Researcher: The target is a bacterial Swt1-like HEPN domain-containing protein, with this sequence: MDNFLHVTAVEIRRYLAKNLPALDAEWWRKHVIDRLSFQQQRIAQEKGLTKLEDLDLAALLRIFDQNWFELSGREGSLPREARNWVKELQTIRNKWAHRSGQIMPATDIFRDLDTTGRLLSAIGGSPESLAEIEQ

The starting binder is a nanobody: QVQLQESGGGLVQAGGSLRLSCAASGSTSNIRVMGWYRQAPGKLRELVAAIRSSGRTVYADSVKGRFTISRDNAKNTVYLQMNSLKAEDTAVYYCNAYDYRGGDREDYWGQGTQVTVSS

Backbone model:
Amino acid sequence: MDNFLHVTAVEIRRYLAKNLPALDAEWWRKHVIDRLSFQQQRIAQEKGLTKLEDLDLAALLRIFDQNWFELSGREGSLPREARNWVKELQTIRNKWAHRSGQIMPATDIFRDLDTTGRLLSAIGGSPESLAEIEQ
Amino acid sequence: QVQLQESGGGLVQAGGSLRLSCAASGSTSNIRVMGWYRQAPGKLRELVAAIRSSGRTVYADSVKGRFTISRDNAKNTVYLQMNSLKAEDTAVYYCNAYDYRGGDREDYWGQGTQVTVSS
């Protein structure tokens, strides 16, 4: 079940890697580092993080949300509701990270995958990724 | 802001069938997943079946092959066709829907409809 969070990180990373560099030549500083929380910035500096592959899902979701205006103004392909799906996924990721090995209720899983599928479809997720989420 | 109204419950003999309906009204445009839960006396409420607006479904193992959930998106109505009913299916059946508001999920519940399966 945690595989869907991994798939989500992969697809969001792919989307951000395509779209953030197009915003500004200094995109790593302006649209990644500066958009992280203070704690996340400190971790990035201490660990020398320099690429999107170094970021965990929490950080990826945050920079997606914090760049919403810039990203949604490109190409016009993101539905306005997608920001809500990003925010829901932040809550979903936190819930799964804090479950302490508890089995998630089937309805929680079914609902979490629904939200995930909506976002991944909106960002052009691969057919393989979409098929895995829709199960 | 979403009202759910169930119908179709009742008394039925083991092996029989019932069809439950649940109509959603009010602010229904943000409803994503609808479903049916049930609760027998002294037990926790449990998922029976759920359905996404896409038509994807999930079922509790205890009802697979006997129950079918379906949805009419135009009518904001969900159905549960219950076949081959058993005594252990006796419970109050609740319709459920949710939307997402204010950073959290909001669940809506019907008042419940009794299904009683006699042997």
């Amino acid at each position: 079940m945690d595989n869907f969070l991994h798939v989500t990180a992969v697809e969001i990373r792919r989307y951000l890697a395509k779209n953030l560099p197009a915003l500004d030549a200094e995109w790593w500083r302006k649209h990644v580092i500066d958009r992280l929380s203070f704690q996340q910035q400190r971790i990035a500096q201490e660990k020398g993080l320099t690429k999107l592959e170094d970021l965990d899902l929490a950080a990826l979701l945050r920079i997606f949300d914090q760049n919403w205006f810039e990203l949604s103004g490109r190409e016009g392909s993101l539905p306005r509701e997608a920001r809500n799906w990003v925010k829901e996924l932040q809550t979903i990721r936190n819930k799964w990270a804090h479950r302490s090995g508890q089995i998630m209720p089937a309805t929680d899983i079914f609902r979490d995958l629904d939200t995930t599928g909506r976002l991944l479809s909106a960002i052009g997720g691969s057919p393989e990724s979409l098929a895995e989420i829709e199960q | 802001q979403v009202q759910l109204q169930e119908s179709g419950g009742g008394l039925v003999q083991a092996g029989g069938s019932l069809r439950l309906s649940c109509a959603a009204s009010g602010s229904t445009s943000n409803i994503r997943v609808m479903g049916w839960y049930r609760q027998a006396p002294g037990k926790l409420r449990e998922l029976v079946a759920a359905i996404r607006s896409s038509g994807r479904t999930v079922y509790a193992d205890s009802v697979k092959g006997r129950f079918t959930i379906s949805r009419d998106n135009a009518k904001n109505t969900v159905y549960l066709q219950m076949n081959s009913l058993k005594a252990e299916d006796t419970a109050v059946y609740y319709c459920n829907a949710y939307d997402y508001r204010g950073g959290d999920r909001e669940d809506y519940w019907g008042q419940g409809t009794q299904v009683t399966v006699s042997s």

How does it sit?

Modeller: The structures are models and the binding effects are estimates drawn from them, all untested by experiment. Numbering is sequential along each chain, with no antibody scheme.

The nanobody lies against a helical surface. Its V33, A50, R52 and V58 gather around target F110, while N96, Y98 and D107 in CDR3 engage target R111. Binder R32 and Y100 meet target E88, and framework residues Y37 and L47 touch target T107. Each mutant is compared with the best design so far, called the reference.

Researcher: Take R105P in CDR3. The binder's arginine rests against target R111 and forms a salt bridge with D112, but lies near the like-charged K95. Is predicted binding diminished?

Modeller: No, it is enhanced, and this becomes the reference. The proline only grazes target T91, but the backbone of binder G103 gains a hydrogen bond to that threonine. Binder R56 stops packing against target E134. Proline may stiffen the loop in a useful shape, and it removes a positive charge from beside K95, which together could outweigh the lost salt bridge.

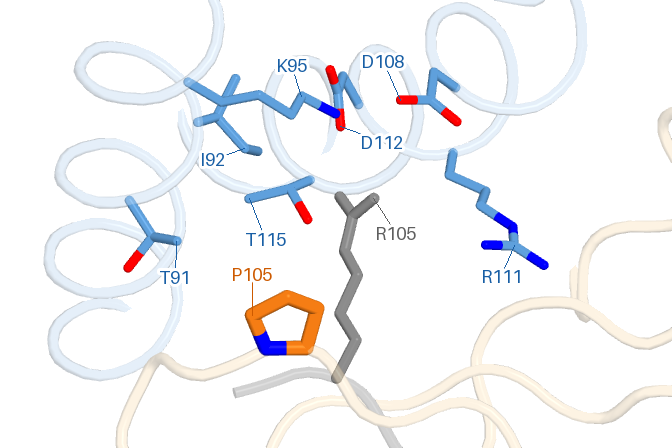
R105P near target T91, K95, R111 and D112, with the old side chain gray, the new one orange and target residues blue. Throughout, dashed lines are the polar contacts of just the one model drawn; some don't hold up in repeat predictions, and the text doesn't count them.

Researcher: Binder Y98, also in CDR3, leans on target R111. Does Y98F reduce binding in the model?

Modeller: No, predicted binding holds, and the reference is unchanged. Phenylalanine keeps the contact, and binder R56 settles against target E134 again. The ring seems to do the work here, with the hydroxyl dispensable.

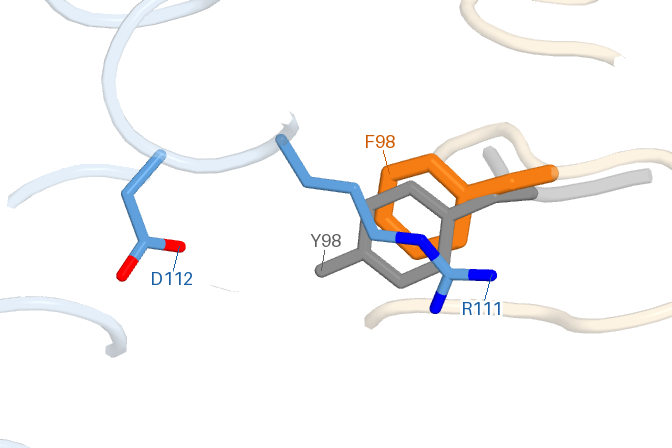
Y98F beside target R111 and D112.

Researcher: Further along CDR3, Y100 packs against target E88. Is Y100E expected to be a stronger binder?

Modeller: No, it's predicted to be far weaker, and the model finds no reliable placement for the nanobody. There are no new contacts to read, but trading a ring for a negative charge beside a glutamate plausibly costs packing and adds repulsion.

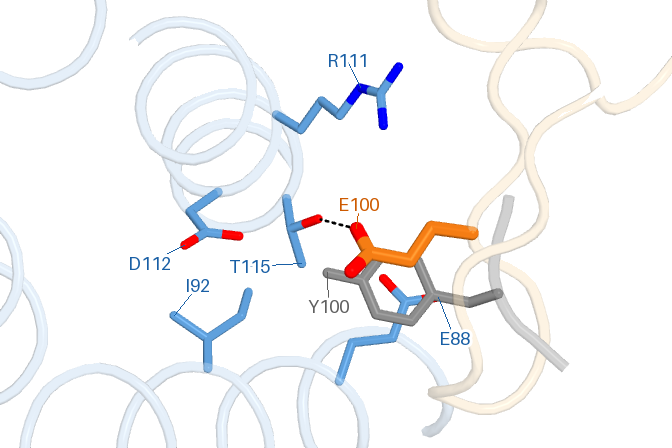
Y100E with target E88, I92, R111, D112 and T115.

Researcher: Consider R52F+S53N+N96P. In CDR2, R52 hydrogen-bonds to the backbone of target F110 and lies against F110, L113 and D114, while S53 hydrogen-bonds to target R118. N96 in CDR3 does the same with target R111. Is this mutant a weaker or stronger partner in the predictions?

Modeller: Much weaker, it appears, and how it docks is uncertain. Phenylalanine and proline cannot supply the side-chain hydrogen bonds of the residues they replace, which may matter, but no single substitution can be blamed.

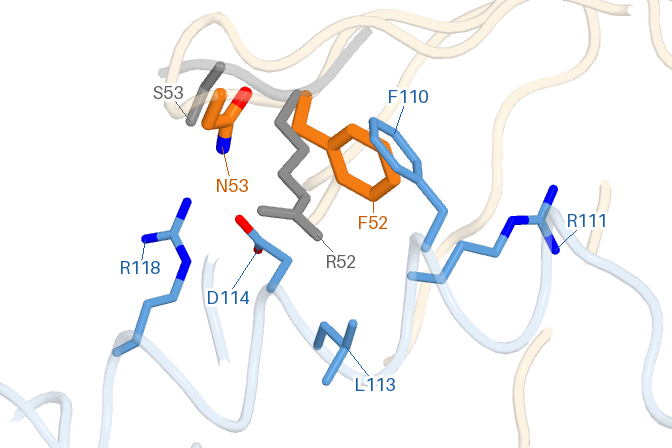
R52F and S53N near target F110, R111, L113, D114 and R118, with the mutant laid onto the earlier design's pose.

Researcher: I51 in CDR2 only brushes target F110. Is I51F predicted to bind worse?

Modeller: Yes, worse. The ring is just as marginal to F110, and binder S53 even gains a hydrogen bond to target D114, so the contacts don't explain the decline. This position usually faces into the nanobody, where a rigid ring might disturb the support for CDR2.

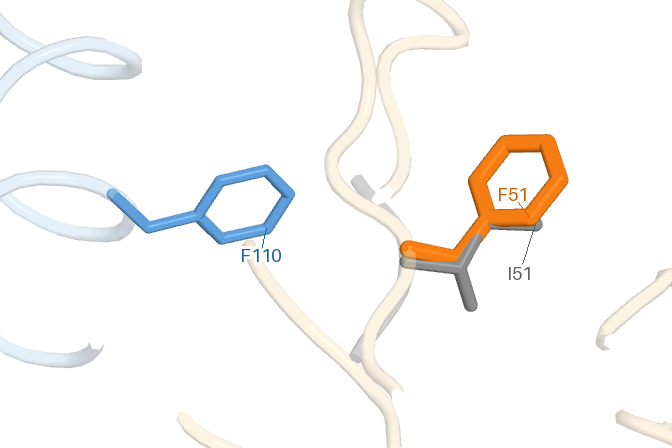
I51F beside target F110.

Researcher: Now I51F+S53N+Y100F. The original residues respectively graze target F110, hydrogen-bond to R118 and rest on E88. Is computed binding diminished?

Modeller: Yes, greatly. Binder F51 still hardly reaches F110, and N53 makes only glancing contact with R118, without the hydrogen bond. F100 spreads across target E88, T91 and I92, and binder R56 regains its packing on E134. The drop exceeds that for I51F alone, perhaps because of the lost bond to R118, but the effects of S53N and Y100F cannot be separated.

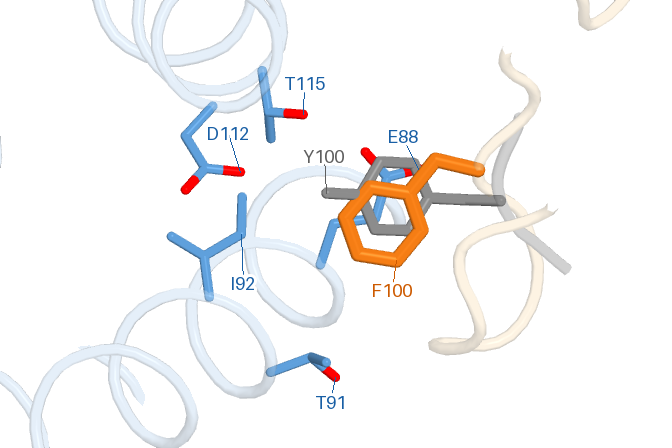
Y100F among target E88, T91, I92, D112 and T115.

Researcher: The reference's P105 lightly touches target T91. Does P105Y reduce predicted binding?

Modeller: Yes, it reduces it sharply, even though the tyrosine hydrogen-bonds to target D112. Both arginine and tyrosine reach that aspartate, and both fare worse than proline. I infer that a compact residue that constrains the loop is worth more here than a bond to D112.

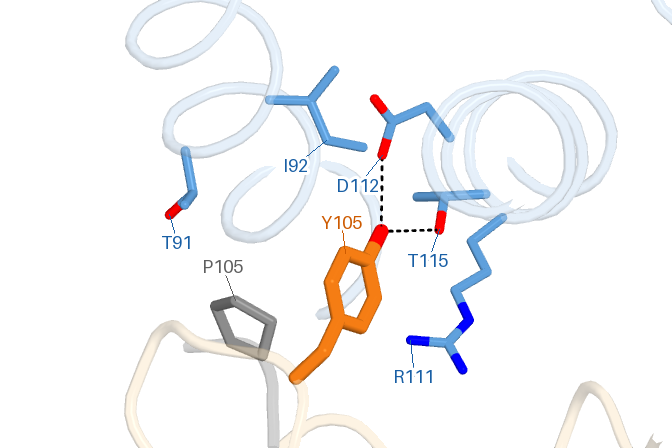
P105Y near target T91, I92, R111, D112 and T115.

Researcher: R52T on its own replaces the CDR2 arginine that spans target F110, L113 and D114 and bonds to the F110 backbone. Is it a stronger binder in the model?

Modeller: No, it's predicted to be much weaker. Threonine still touches F110 and D114, but loses L113 and the backbone hydrogen bond. Binder R56 trades its hydrogen bond to target E134 for packing, and binder G103 loses its bond to T91. Arginine's reach, and its positive charge near D114, probably help seat the whole interface.

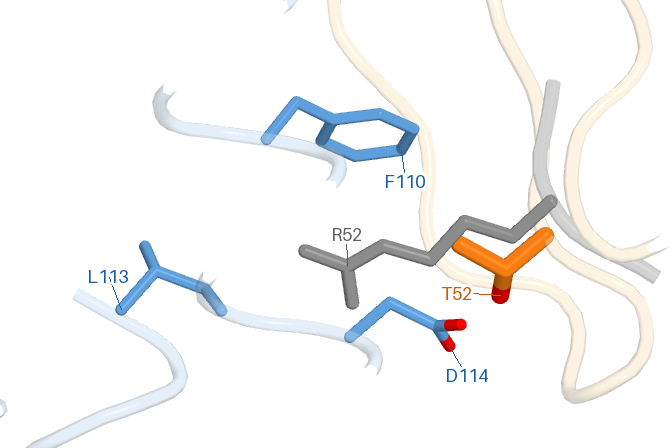
R52T with target F110, L113 and D114.

Researcher: In V33A+V58T+G103R, the CDR1 valine normally contacts target F110 and R111, the CDR2 valine contacts F110, and the CDR3 glycine offers its backbone to T91. Is this expected to be a weaker or stronger partner?

Modeller: Far weaker, it appears, with no dependable docking arrangement. Less hydrophobic surface around F110 could be responsible, as could a bulky side chain where the loop may need glycine's freedom. This mutant cannot distinguish them.

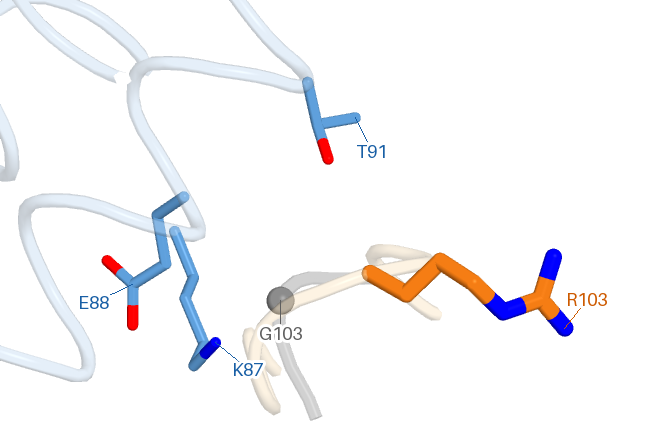
G103R near target K87, E88 and T91, with the mutant laid onto the earlier design's pose.

Researcher: What about S53V+T57Y+Y98Q? Binder S53 bonds to target R118, T57 in CDR2 skims F110, and Y98 lies against R111. Is it going to bind worse, according to the model?

Modeller: Yes, far worse, and it is modelled in a different orientation. Binder V53 has no consistent contact. Y57 packs against and hydrogen-bonds to target Q135, while Q98 packs against target T107 and bonds to it, backbone included. These new contacts apparently fail to replace the original hold on R111 and R118, though the substitutions' individual shares are unknown.

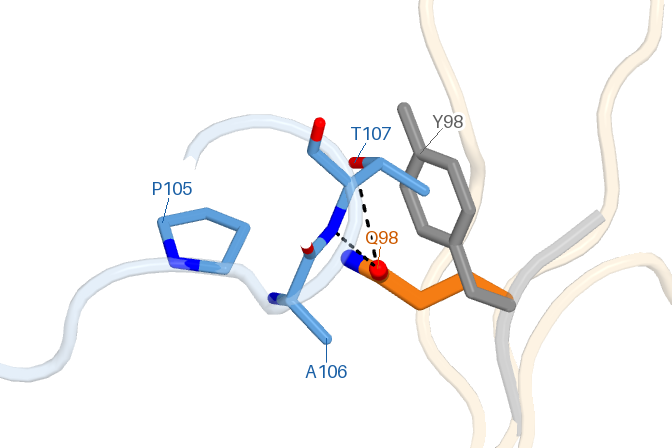
Y98Q near target P105, A106 and T107, with the old binder laid onto the new pose.

Researcher: Take V33I+R56V+Y98F. Binder V33 touches target F110 and R111, and Y98 touches R111. R56 in CDR2 rests on F110 and hydrogen-bonds to the backbone of E134. Is predicted binding diminished?

Modeller: No, it is enhanced, and these substitutions join R105P in the reference. I33 and F98 keep their predecessors' contacts, V56 stays on F110 without the bond to E134, and binder R52 gains a salt bridge with target D114. A snugger hydrophobic surround for F110 may help. Since Y98F alone makes little difference, V33I or R56V probably contributes, but neither is isolated.

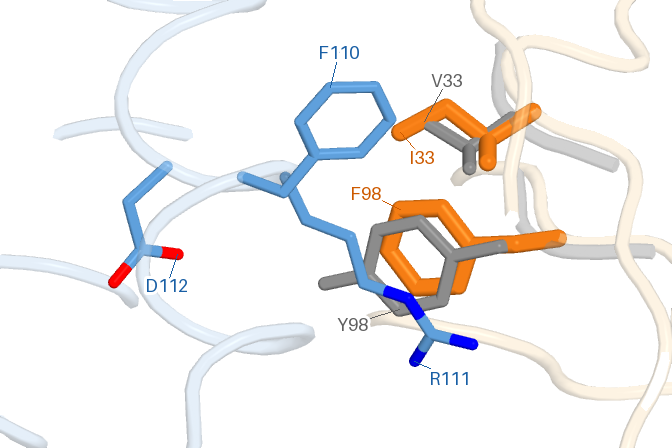
V33I and Y98F with target F110, R111 and D112.

Researcher: In this reference, binder Y100 still sits against target E88. Does Y100E reduce computed binding in this setting?

Modeller: Yes, it reduces it heavily again. The glutamate hydrogen-bonds to target N84 and W85 and packs against W85, but remains near the like-charged E88. Binder I33 picks up contact with target D114 and binder P105 with E88, while G103 loses its bond to T91. The new bonds seem poor compensation for the missing ring and the repulsion.

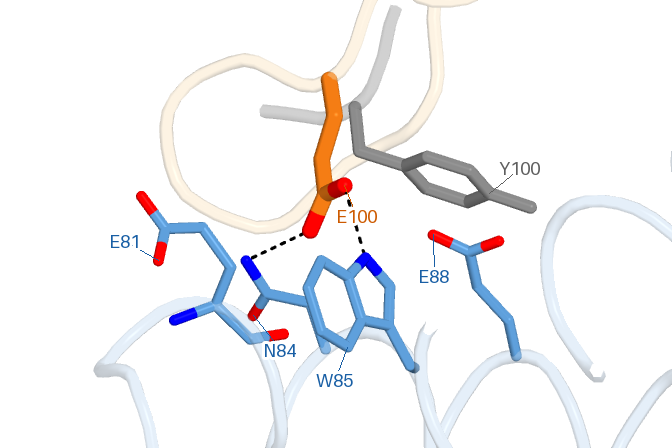
Y100E near target E81, N84, W85 and E88, with the old binder laid onto the new pose.

Researcher: Y100A replaces that same ring on E88 with a methyl group. Is it predicted to be a stronger binder?

Modeller: No, it's predicted to be weaker, though less drastically than Y100E. Alanine scarcely reaches E88. Binder I33 again gains contact with D114, and the bond from G103 to T91 again disappears. This suggests that the ring helps position CDR3, and that a negative charge adds a separate penalty.

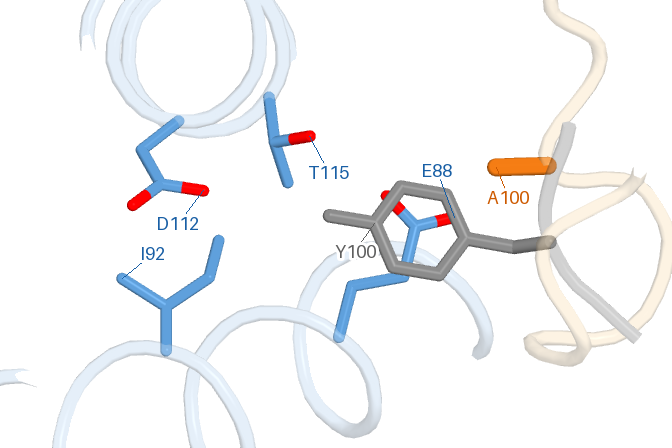
Y100A with target E88, I92, D112 and T115.

Researcher: I51K puts a charge on the CDR2 position that just brushes target F110. Is that a weaker or stronger partner in the model?

Modeller: Apparently neither, so the reference keeps isoleucine. Lysine makes the same faint contact. Its flexible chain may fit where phenylalanine's ring is awkward, but the interface itself doesn't explain the difference.

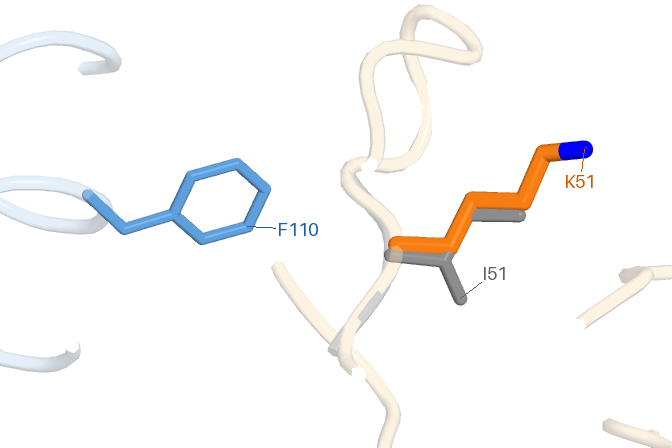
I51K beside target F110.

Researcher: D104 in CDR3 has only a light contact with target T91. Is D104G expected to bind worse?

Modeller: Yes, worse. Glycine makes no lasting contact, and the losses spread: binder G103 loses its hydrogen bond to T91, S53 its bond to R118, and R32 a salt bridge it has with target D114 in the reference. Added flexibility in CDR3 may unsettle the way the whole nanobody sits.

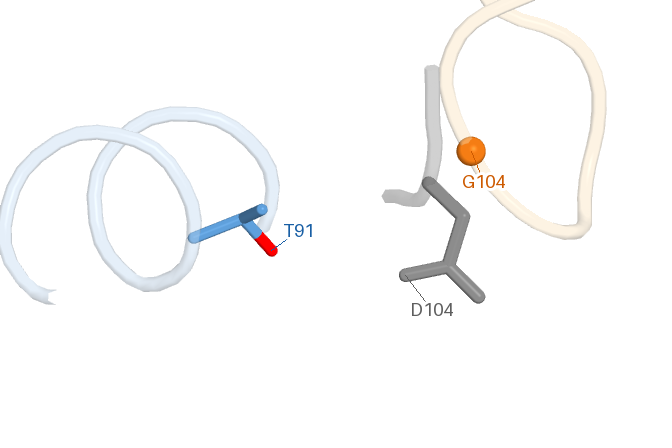
D104G beside target T91.

Researcher: Which design comes out best overall?

Modeller: The one carrying V33I+R56V+Y98F+R105P, which has a confidently modelled interface and is predicted to bind far better than the starting nanobody. Its sequence is: QVQLQESGGGLVQAGGSLRLSCAASGSTSNIRIMGWYRQAPGKLRELVAAIRSSGVTVYADSVKGRFTISRDNAKNTVYLQMNSLKAEDTAVYYCNAFDYRGGDPEDYWGQGTQVTVSS

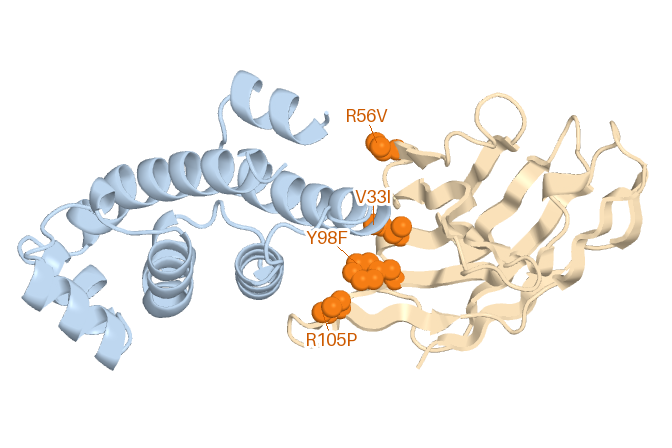
The whole final complex, with the target pale blue, the binder pale orange and the side chains that differ from the start as orange spheres.

Researcher: So what does this target want from a binder?

Modeller: The predictions favor small to medium hydrophobic side chains around target F110, supplied here by I33, A50, V56 and V58. They favor a long, positive arginine at binder position 52, reaching both the F110 backbone and D114. Target R111 is met by a ring at 98, either tyrosine or phenylalanine, with a hydrogen bond from N96 and a salt bridge from D107. The best design also keeps S53 bonded to target R118, R32 paired with E88 and D114, and Y37 and L47 on T107, although these are not varied individually.

In CDR3, the models prefer tyrosine at 100 against target E88, aspartate over glycine at 104, and proline at 105, with the G103 backbone bonded to target T91. They disfavor an acidic or tiny residue at 100, a short one at 52, and an aromatic ring at 51 or 105. An extra hydrogen bond is not enough to recommend a substitution, as several mutants gain one while their predicted binding falls.